The target was an XRE family transcriptional regulator from Pantoea.

Target sequence: MDEHESVGRFLASLLAEYDMSVDKFCRRSGLREHEVRLILRDVMTVTPALAEKLGRVLYSPGFWLVRQAMSELRKLSHDS

Starting antibody Fv, numbered sequentially along each chain: VH: QVQLQQSGAELVRPGTSVKVSCKASGYTFTDYFMQWIKQRPGQGLEWIGVILPRFNATDYNANFKGKATLTADKSSSIVYMQLSSLTSDDSAVYFCARKGGEGVIAFGYWGQGTTLTVSS VL: DVVMTQTPLSLPVSLGDQASISCSSSQSLEDEDGENSLHWYLQKPGQSPKLLIYKASNRYSGVPDRFSGSGSGTYFTLKISRVEAEDLGVYFCSQRGTFPVTFGGGTKLEIK

The two are predicted to dock like this:
Amino acid sequence: MDEHESVGRFLASLLAEYDMSVDKFCRRSGLREHEVRLILRDVMTVTPALAEKLGRVLYSPGFWLVRQAMSELRKLSHDS
Amino acid sequence: QVQLQQSGAELVRPGTSVKVSCKASGYTFTDYFMQWIKQRPGQGLEWIGVILPRFNATDYNANFKGKATLTADKSSSIVYMQLSSLTSDDSAVYFCARKGGEGVIAFGYWGQGTTLTVSS
Amino acid sequence: DVVMTQTPLSLPVSLGDQASISCSSSQSLEDEDGENSLHWYLQKPGQSPKLLIYKASNRYSGVPDRFSGSGSGTYFTLKISRVEAEDLGVYFCSQRGTFPVTFGGGTKLEIK
Repeated sequence: MDEHESVGRFLASLLAEYDMSVDKFCRRSGLREHEVRLILRDVMTVTPALAEKLGRVLYSPGFWLVRQAMSELRKLSHDS
Repeated sequence: QVQLQQSGAELVRPGTSVKVSCKASGYTFTDYFMQWIKQRPGQGLEWIGVILPRFNATDYNANFKGKATLTADKSSSIVYMQLSSLTSDDSAVYFCARKGGEGVIAFGYWGQGTTLTVSS
Repeated sequence: DVVMTQTPLSLPVSLGDQASISCSSSQSLEDEDGENSLHWYLQKPGQSPKLLIYKASNRYSGVPDRFSGSGSGTYFTLKISRVEAEDLGVYFCSQRGTFPVTFGGGTKLEIK
């Protein structure tokens, strides 16, 4: 059974793949460390403004908005 | 021990499609990106694209968009690469690969390669 | 795409010789932390490539210390201090700092 889509897990996988620290990601994206850590914990919803900053470093803003939407849809599927 | 085991050689006709596979073992399949690389004789190495199996999240070299399609079967730990509309230019050895571990962004683990021959 | 250029294309040697292979890139591979995403692989006949050096100068696990990498920015060198028979094959440089990943054309290390 698939686990739900997780923007935080996907971001963590990308950081690990490119050997990129949270600090380096913050410098490249313009995100604050607190914002990145909340995204990694799946506590912060990826808004269009956050997606723009994520997209500066990896993929595109649209890609991240899709990841967030898929995460929400998967959560609804698992509420039963 | 990380292992990438690829499917066997393929001999196919032009204009058809082929699906080759890479089975992963010795690590958490869904946590690592899997890369695909093409090697034509005398042409060197060309990166095709990448998939993260947990999310079926793919990205491709522009030269392979429309040519290669990567998918993952999480239950079997297999990534598939489908190559479509085959021509003689697709004749090559194809490798799957993975990063070499923590701090090693380069490709430290490689499959044994799958030889594709497209002949009329 | 970042173009990787290797020289020489073929490097004939005698066993025990020192060998030196060069790789240049069409743009700098150095990131904001001073690290260079330049990697070296050896492909022996009939085998898949094997990682030798990552981030310009770090030897991968199990790689003998006769292999050393150096360089930064746009120019990099792989040295083999004393060539052994097991070192024969094709050497590739590669960058993974800019999408897409690109490789050099290869340098064949072979016996004179």

All structures and outcomes here were predicted by computation, not measured.

## Trial 1: heavy F55L

Heavy Phe55, in CDR-H2, packed against target Glu5, Arg9 and Phe10. With F55L, predicted binding was essentially unchanged, and the starting design remained the parent. Leucine lost Arg9 but kept the other contacts, while heavy Phe33 reached Phe10. A smaller hydrophobic side chain apparently sufficed.

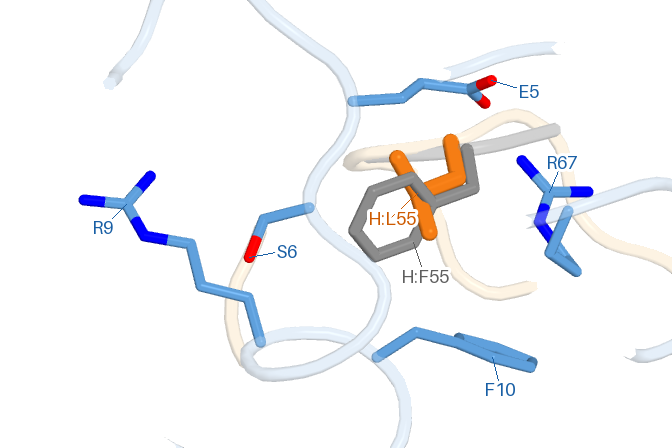
Heavy F55L near target Glu5, Arg9 and Phe10, with the old side chain gray, the new one orange and target residues blue. Only one of the repeated predictions is pictured each time, with dashes for its possible hydrogen bonds; the description keeps to bonds found in a majority of the models.

## Trial 2: heavy L52F and R54K

In the same loop, Leu52 lay against target Phe10, while Arg54 formed a salt bridge with Glu3 and pressed against the like-charged Arg9. Together, L52F and R54K left predicted binding about unchanged, so neither was kept. Phe52 added target Ser13, and Lys54 made no steady contact. Losing both an attraction and a repulsion may have evened out.

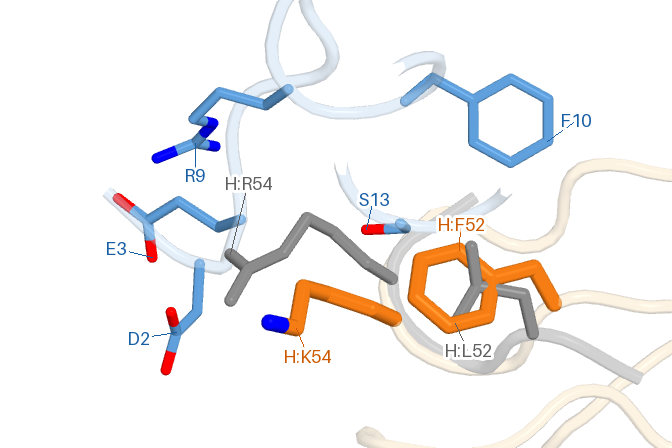
Heavy L52F and R54K near target Glu3, Arg9, Phe10 and Ser13.

## Trial 3: heavy A57R

Heavy Ala57, also in CDR-H2, touched only target Phe10. A57R made no appreciable difference to predicted binding and was dropped. Arginine kept Phe10 and reached target Arg67, where charge repulsion may have offset the added packing.

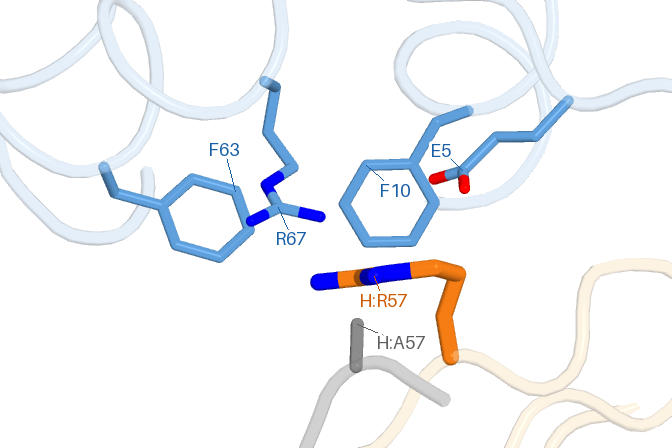
Heavy A57R near target Phe10, Phe63 and Arg67.

## Trial 4: heavy R54L and A57D

R54L replaced the arginine beside target Glu3 and Arg9, and A57D the alanine on Phe10. Predicted binding was reduced, and the parent stood. Leu54 kept only Arg9, while Asp57 gained a salt bridge to target Arg67. Holding a carboxylate against Phe10 may have cost more than that bridge returned, though neither mutation was tested alone.

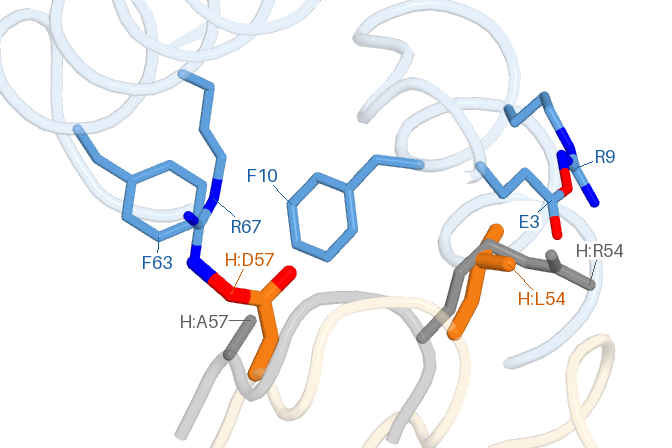
Heavy R54L and A57D near target Glu3, Arg9, Phe10 and Arg67.

## Trial 5: heavy K99Y

Heavy Lys99, in CDR-H3, hydrogen-bonded to the backbone of target Ala16 and packed on Glu17. K99Y greatly reduced predicted binding and was discarded. The variant could not be placed reliably on the target. A bulky, neutral ring probably could not replace a flexible, positive side chain in this acidic spot.

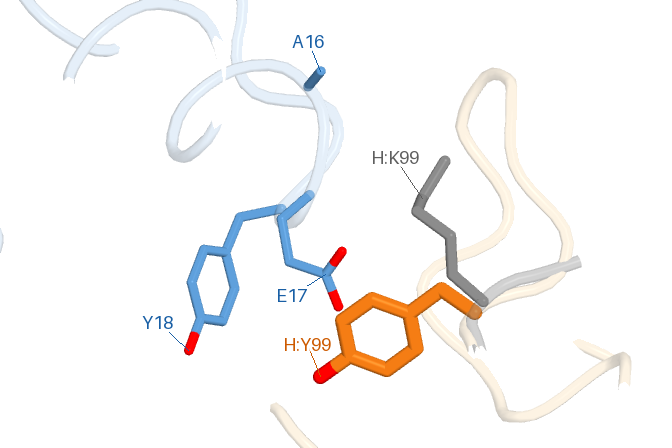
Heavy K99Y, laid onto the parent's pose, near target Ala16, Glu17 and Tyr18.

## Trial 6: heavy R54N

R54N on its own removed the arginine that contacted target Glu3 and Arg9. Predicted binding stayed about level, as did the choice of parent. Asparagine only grazed Arg9, and heavy Phe55 lost its contact there, suggesting that this edge of the interface contributed little overall.

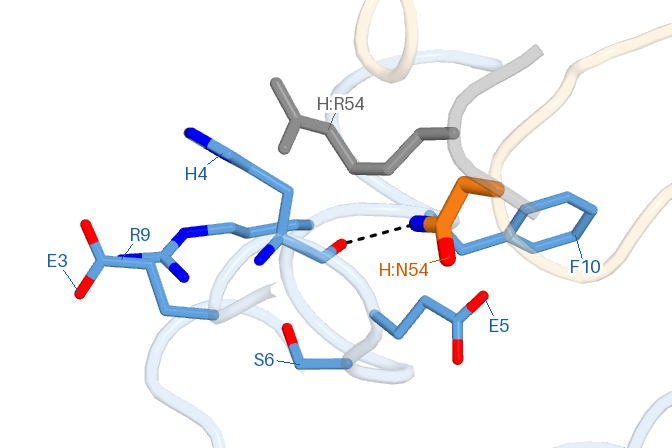
Heavy R54N near target Glu3, His4 and Arg9.

## Trial 7: light E32Y and R96H

Light Glu32, in CDR-L1, packed on target Lys24 and paired with Arg28, while light Arg96, in CDR-L3, paired with Glu17. Combining E32Y and R96H reduced predicted binding, and both were dropped. Tyr32 rested on target Arg27, His96 brushed Tyr18, and light Asp33 lost its bridge to Lys24. The lost charge pairs likely outweighed new packing by light Phe99 on target Tyr18 and Leu58, but the two mutations' shares were unknown.

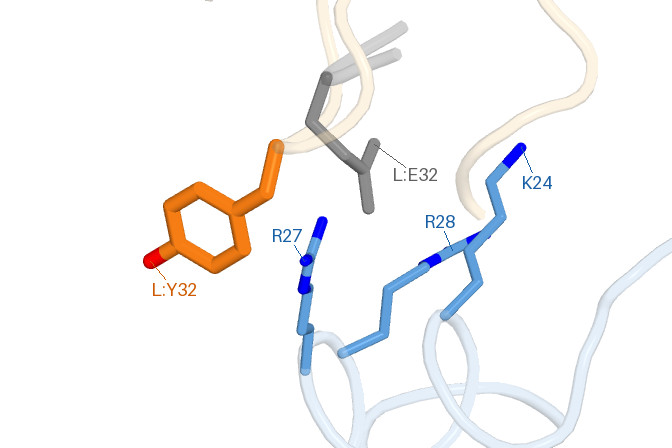
Light E32Y near target Lys24, Arg27 and Arg28.

## Trial 8: heavy R54K and A57F

R54K shortened the basic side chain beside target Glu3 and Arg9, and A57F enlarged the residue on Phe10. Predicted binding improved, making this the new parent. Phe57 packed against target Phe10, Tyr59 and Phe63, while Lys54 made a backbone hydrogen bond to His4, which heavy Phe55 also reached. Filling the aromatic patch was a plausible cause, although this trial did not separate the mutations.

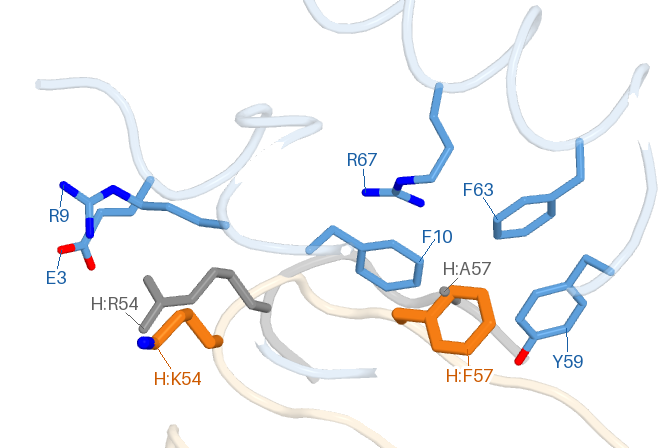
Heavy R54K and A57F near target Glu3, Arg9, Phe10, Tyr59 and Phe63.

## Trial 9: light S37N

Light Ser37, in CDR-L1, had no steady target contact. Predicted binding was effectively unchanged by S37N, which was not kept. Asparagine likewise stayed clear of the target, probably explaining the indifference.

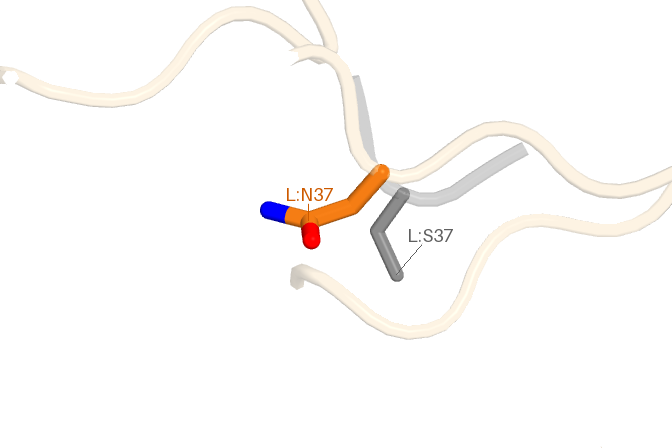
Light S37N, with no target residue close enough to show.

## Trial 10: heavy N56D

Heavy Asn56 sat between two contacting phenylalanines but did not itself engage the target. N56D left predicted binding much the same and was set aside. The added charge found no target partner.

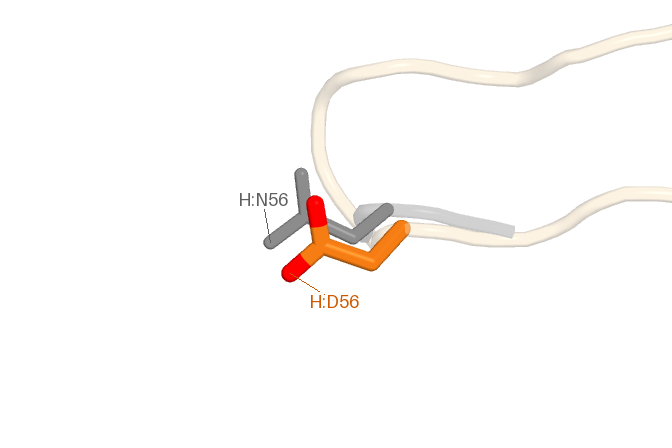
Heavy N56D, with no target residue near enough to be drawn.

## Trial 11: heavy K54T

Heavy Lys54 made a backbone hydrogen bond to target His4. After K54T, predicted binding was about unchanged, and lysine stayed. Threonine made the same bond, which evidently needed neither a long side chain nor a charge.

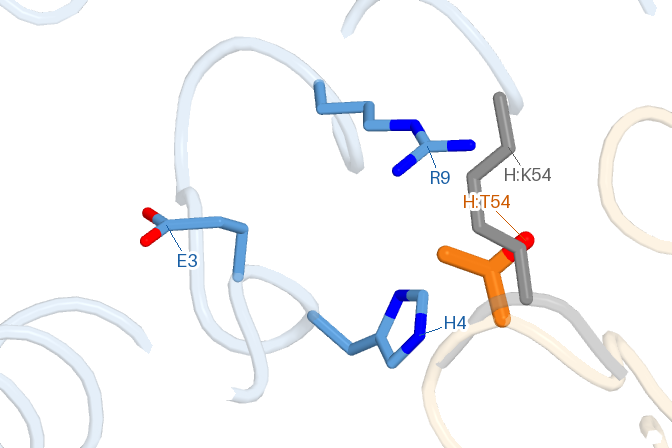
Heavy K54T near target Glu3, His4 and Arg9.

## Trial 12: light F99P

Light Phe99, in CDR-L3, made no steady target contact in the parent. F99P improved predicted binding and was carried forward. Proline made no steady contact either, so direct contacts did not explain the gain. Its restricted backbone may have favored a more suitable loop shape.

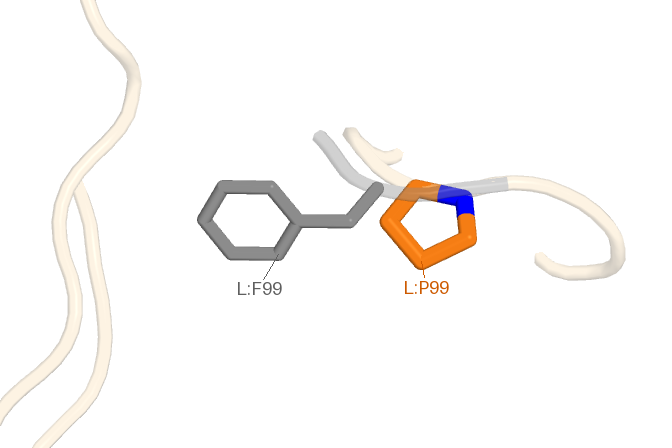
Light F99P, with no target residue close enough to show.

## Trial 13: heavy F57L

Heavy Phe57 lay against target Phe10, Tyr59 and Phe63. Predicted binding was reduced by F57L, so phenylalanine was retained. Leucine lost Tyr59, and heavy Leu52 lost Phe10. Despite some new contacts nearby, the smaller aliphatic side chain seemed to fill the patch less well than a ring.

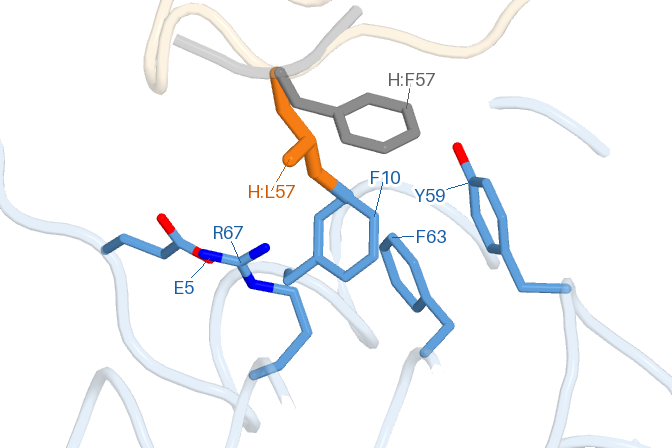
Heavy F57L near target Phe10, Tyr59 and Phe63.

## Trial 14: heavy K54R

Heavy Lys54 only grazed target His4 in this parent. Restoring arginine with K54R left predicted binding essentially unchanged, and the parent stood. Arg54 again pressed against target Arg9. At target Asp19, heavy Lys99, Val104 and Ile105 lost their bonds while light Lys55 gained a salt bridge. The neutral reversion pointed to Phe57 as the source of the gain in trial 8.

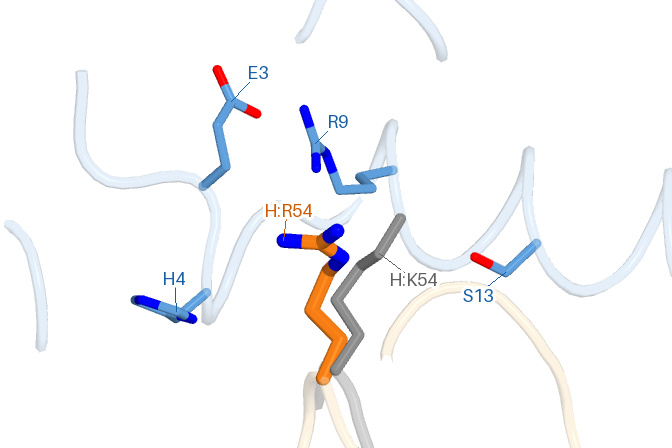
Heavy K54R near target Glu3, His4 and Arg9.

## Trial 15: heavy D59S and V104Y

Heavy Asp59, in CDR-H2, brushed target Tyr59, and heavy Val104, in CDR-H3, made a backbone hydrogen bond to Asp19. D59S with V104Y did not noticeably change predicted binding, and neither was adopted. Ser59 still brushed Tyr59, while Tyr104 only grazed Asp19, which also lost heavy Lys99 and Ile105. New salt bridges, from light Lys55 to target Asp19 and light Glu35 to target Lys24, may have compensated.

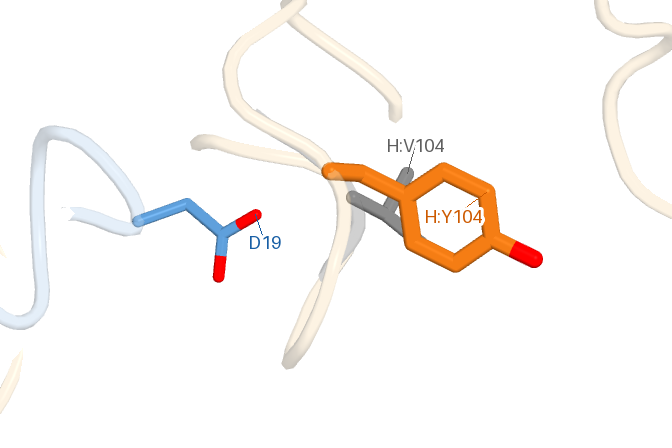
Heavy V104Y near target Asp19.

## Trial 16: heavy K54G and light E32D

K54G removed the heavy side chain at a residue grazing target His4, and E32D shortened the light glutamate paired with target Arg28. The combination reduced predicted binding and was rejected. Gly54 still grazed His4, but Asp32 made no steady contact, and several CDR-H3 bonds to target Asp19 gave way to a bridge from light Lys55. Aspartate was probably too short to reach Arg28, though glycine might also have loosened CDR-H2.

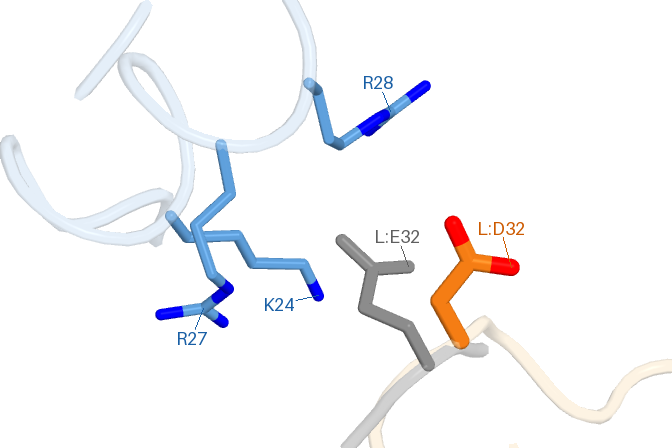
Light E32D near target Lys24, Arg27 and Arg28.

## Trial 17: heavy F33I

Heavy Phe33, in CDR-H1, covered target Ser13, Leu14 and Glu17. With F33I, predicted binding was reduced, and the parent was kept. Isoleucine held only Glu17, suggesting that a broad ring was needed to span this helix face.

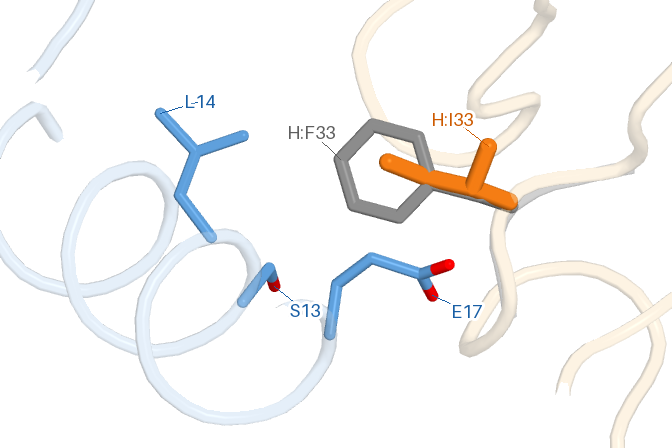
Heavy F33I near target Ser13, Leu14 and Glu17.

## The final design

The best design came from trial 12 and carried heavy R54K, heavy A57F and light F99P. Its predicted binding was greatly improved over the start, with moderate confidence in the modelled interface.

Final sequence: VH: QVQLQQSGAELVRPGTSVKVSCKASGYTFTDYFMQWIKQRPGQGLEWIGVILPKFNFTDYNANFKGKATLTADKSSSIVYMQLSSLTSDDSAVYFCARKGGEGVIAFGYWGQGTTLTVSS VL: DVVMTQTPLSLPVSLGDQASISCSSSQSLEDEDGENSLHWYLQKPGQSPKLLIYKASNRYSGVPDRFSGSGSGTYFTLKISRVEAEDLGVYFCSQRGTPPVTFGGGTKLEIK

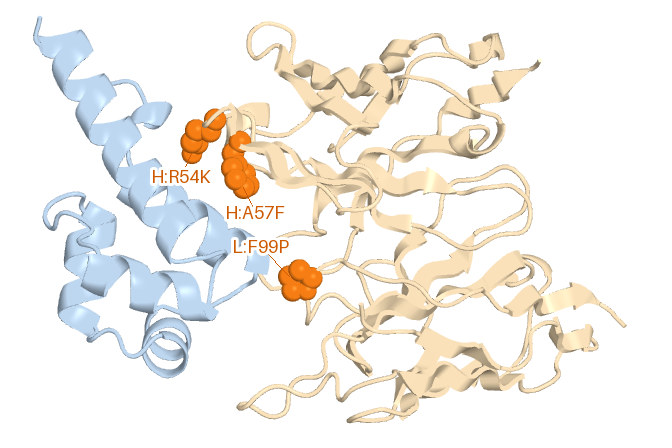
The final complex, with the target pale blue, the binder pale orange and side chains that differ from the start as orange spheres.

## What the target favored

The predictions favored aromatic rings at heavy 57, against target Phe10, Tyr59 and Phe63, and at heavy 33, across Ser13, Leu14 and Glu17. Smaller aliphatic replacements did worse at both. Heavy Leu52 and Phe55 added packing on Phe10, with leucine also tolerated at 55.

They also favored complementary charges. Heavy Lys99 and light Arg96 met target Glu17, which also hydrogen-bonded to heavy Gln35. Target Asp19 engaged Lys99 and the backbone of heavy 103 to 105, though those bonds proved exchangeable. Light Asp31, Glu32 and Asp33 faced target Lys24, Arg27 and Arg28. Proline was preferred to phenylalanine at light 99, while heavy 54 accepted several polar side chains.

The clearest thing to avoid was tyrosine in place of heavy Lys99. Aspartate at heavy 57, a shorter or neutral residue at light 32, and histidine at light 96 also looked unfavorable, although each was tried only alongside another mutation.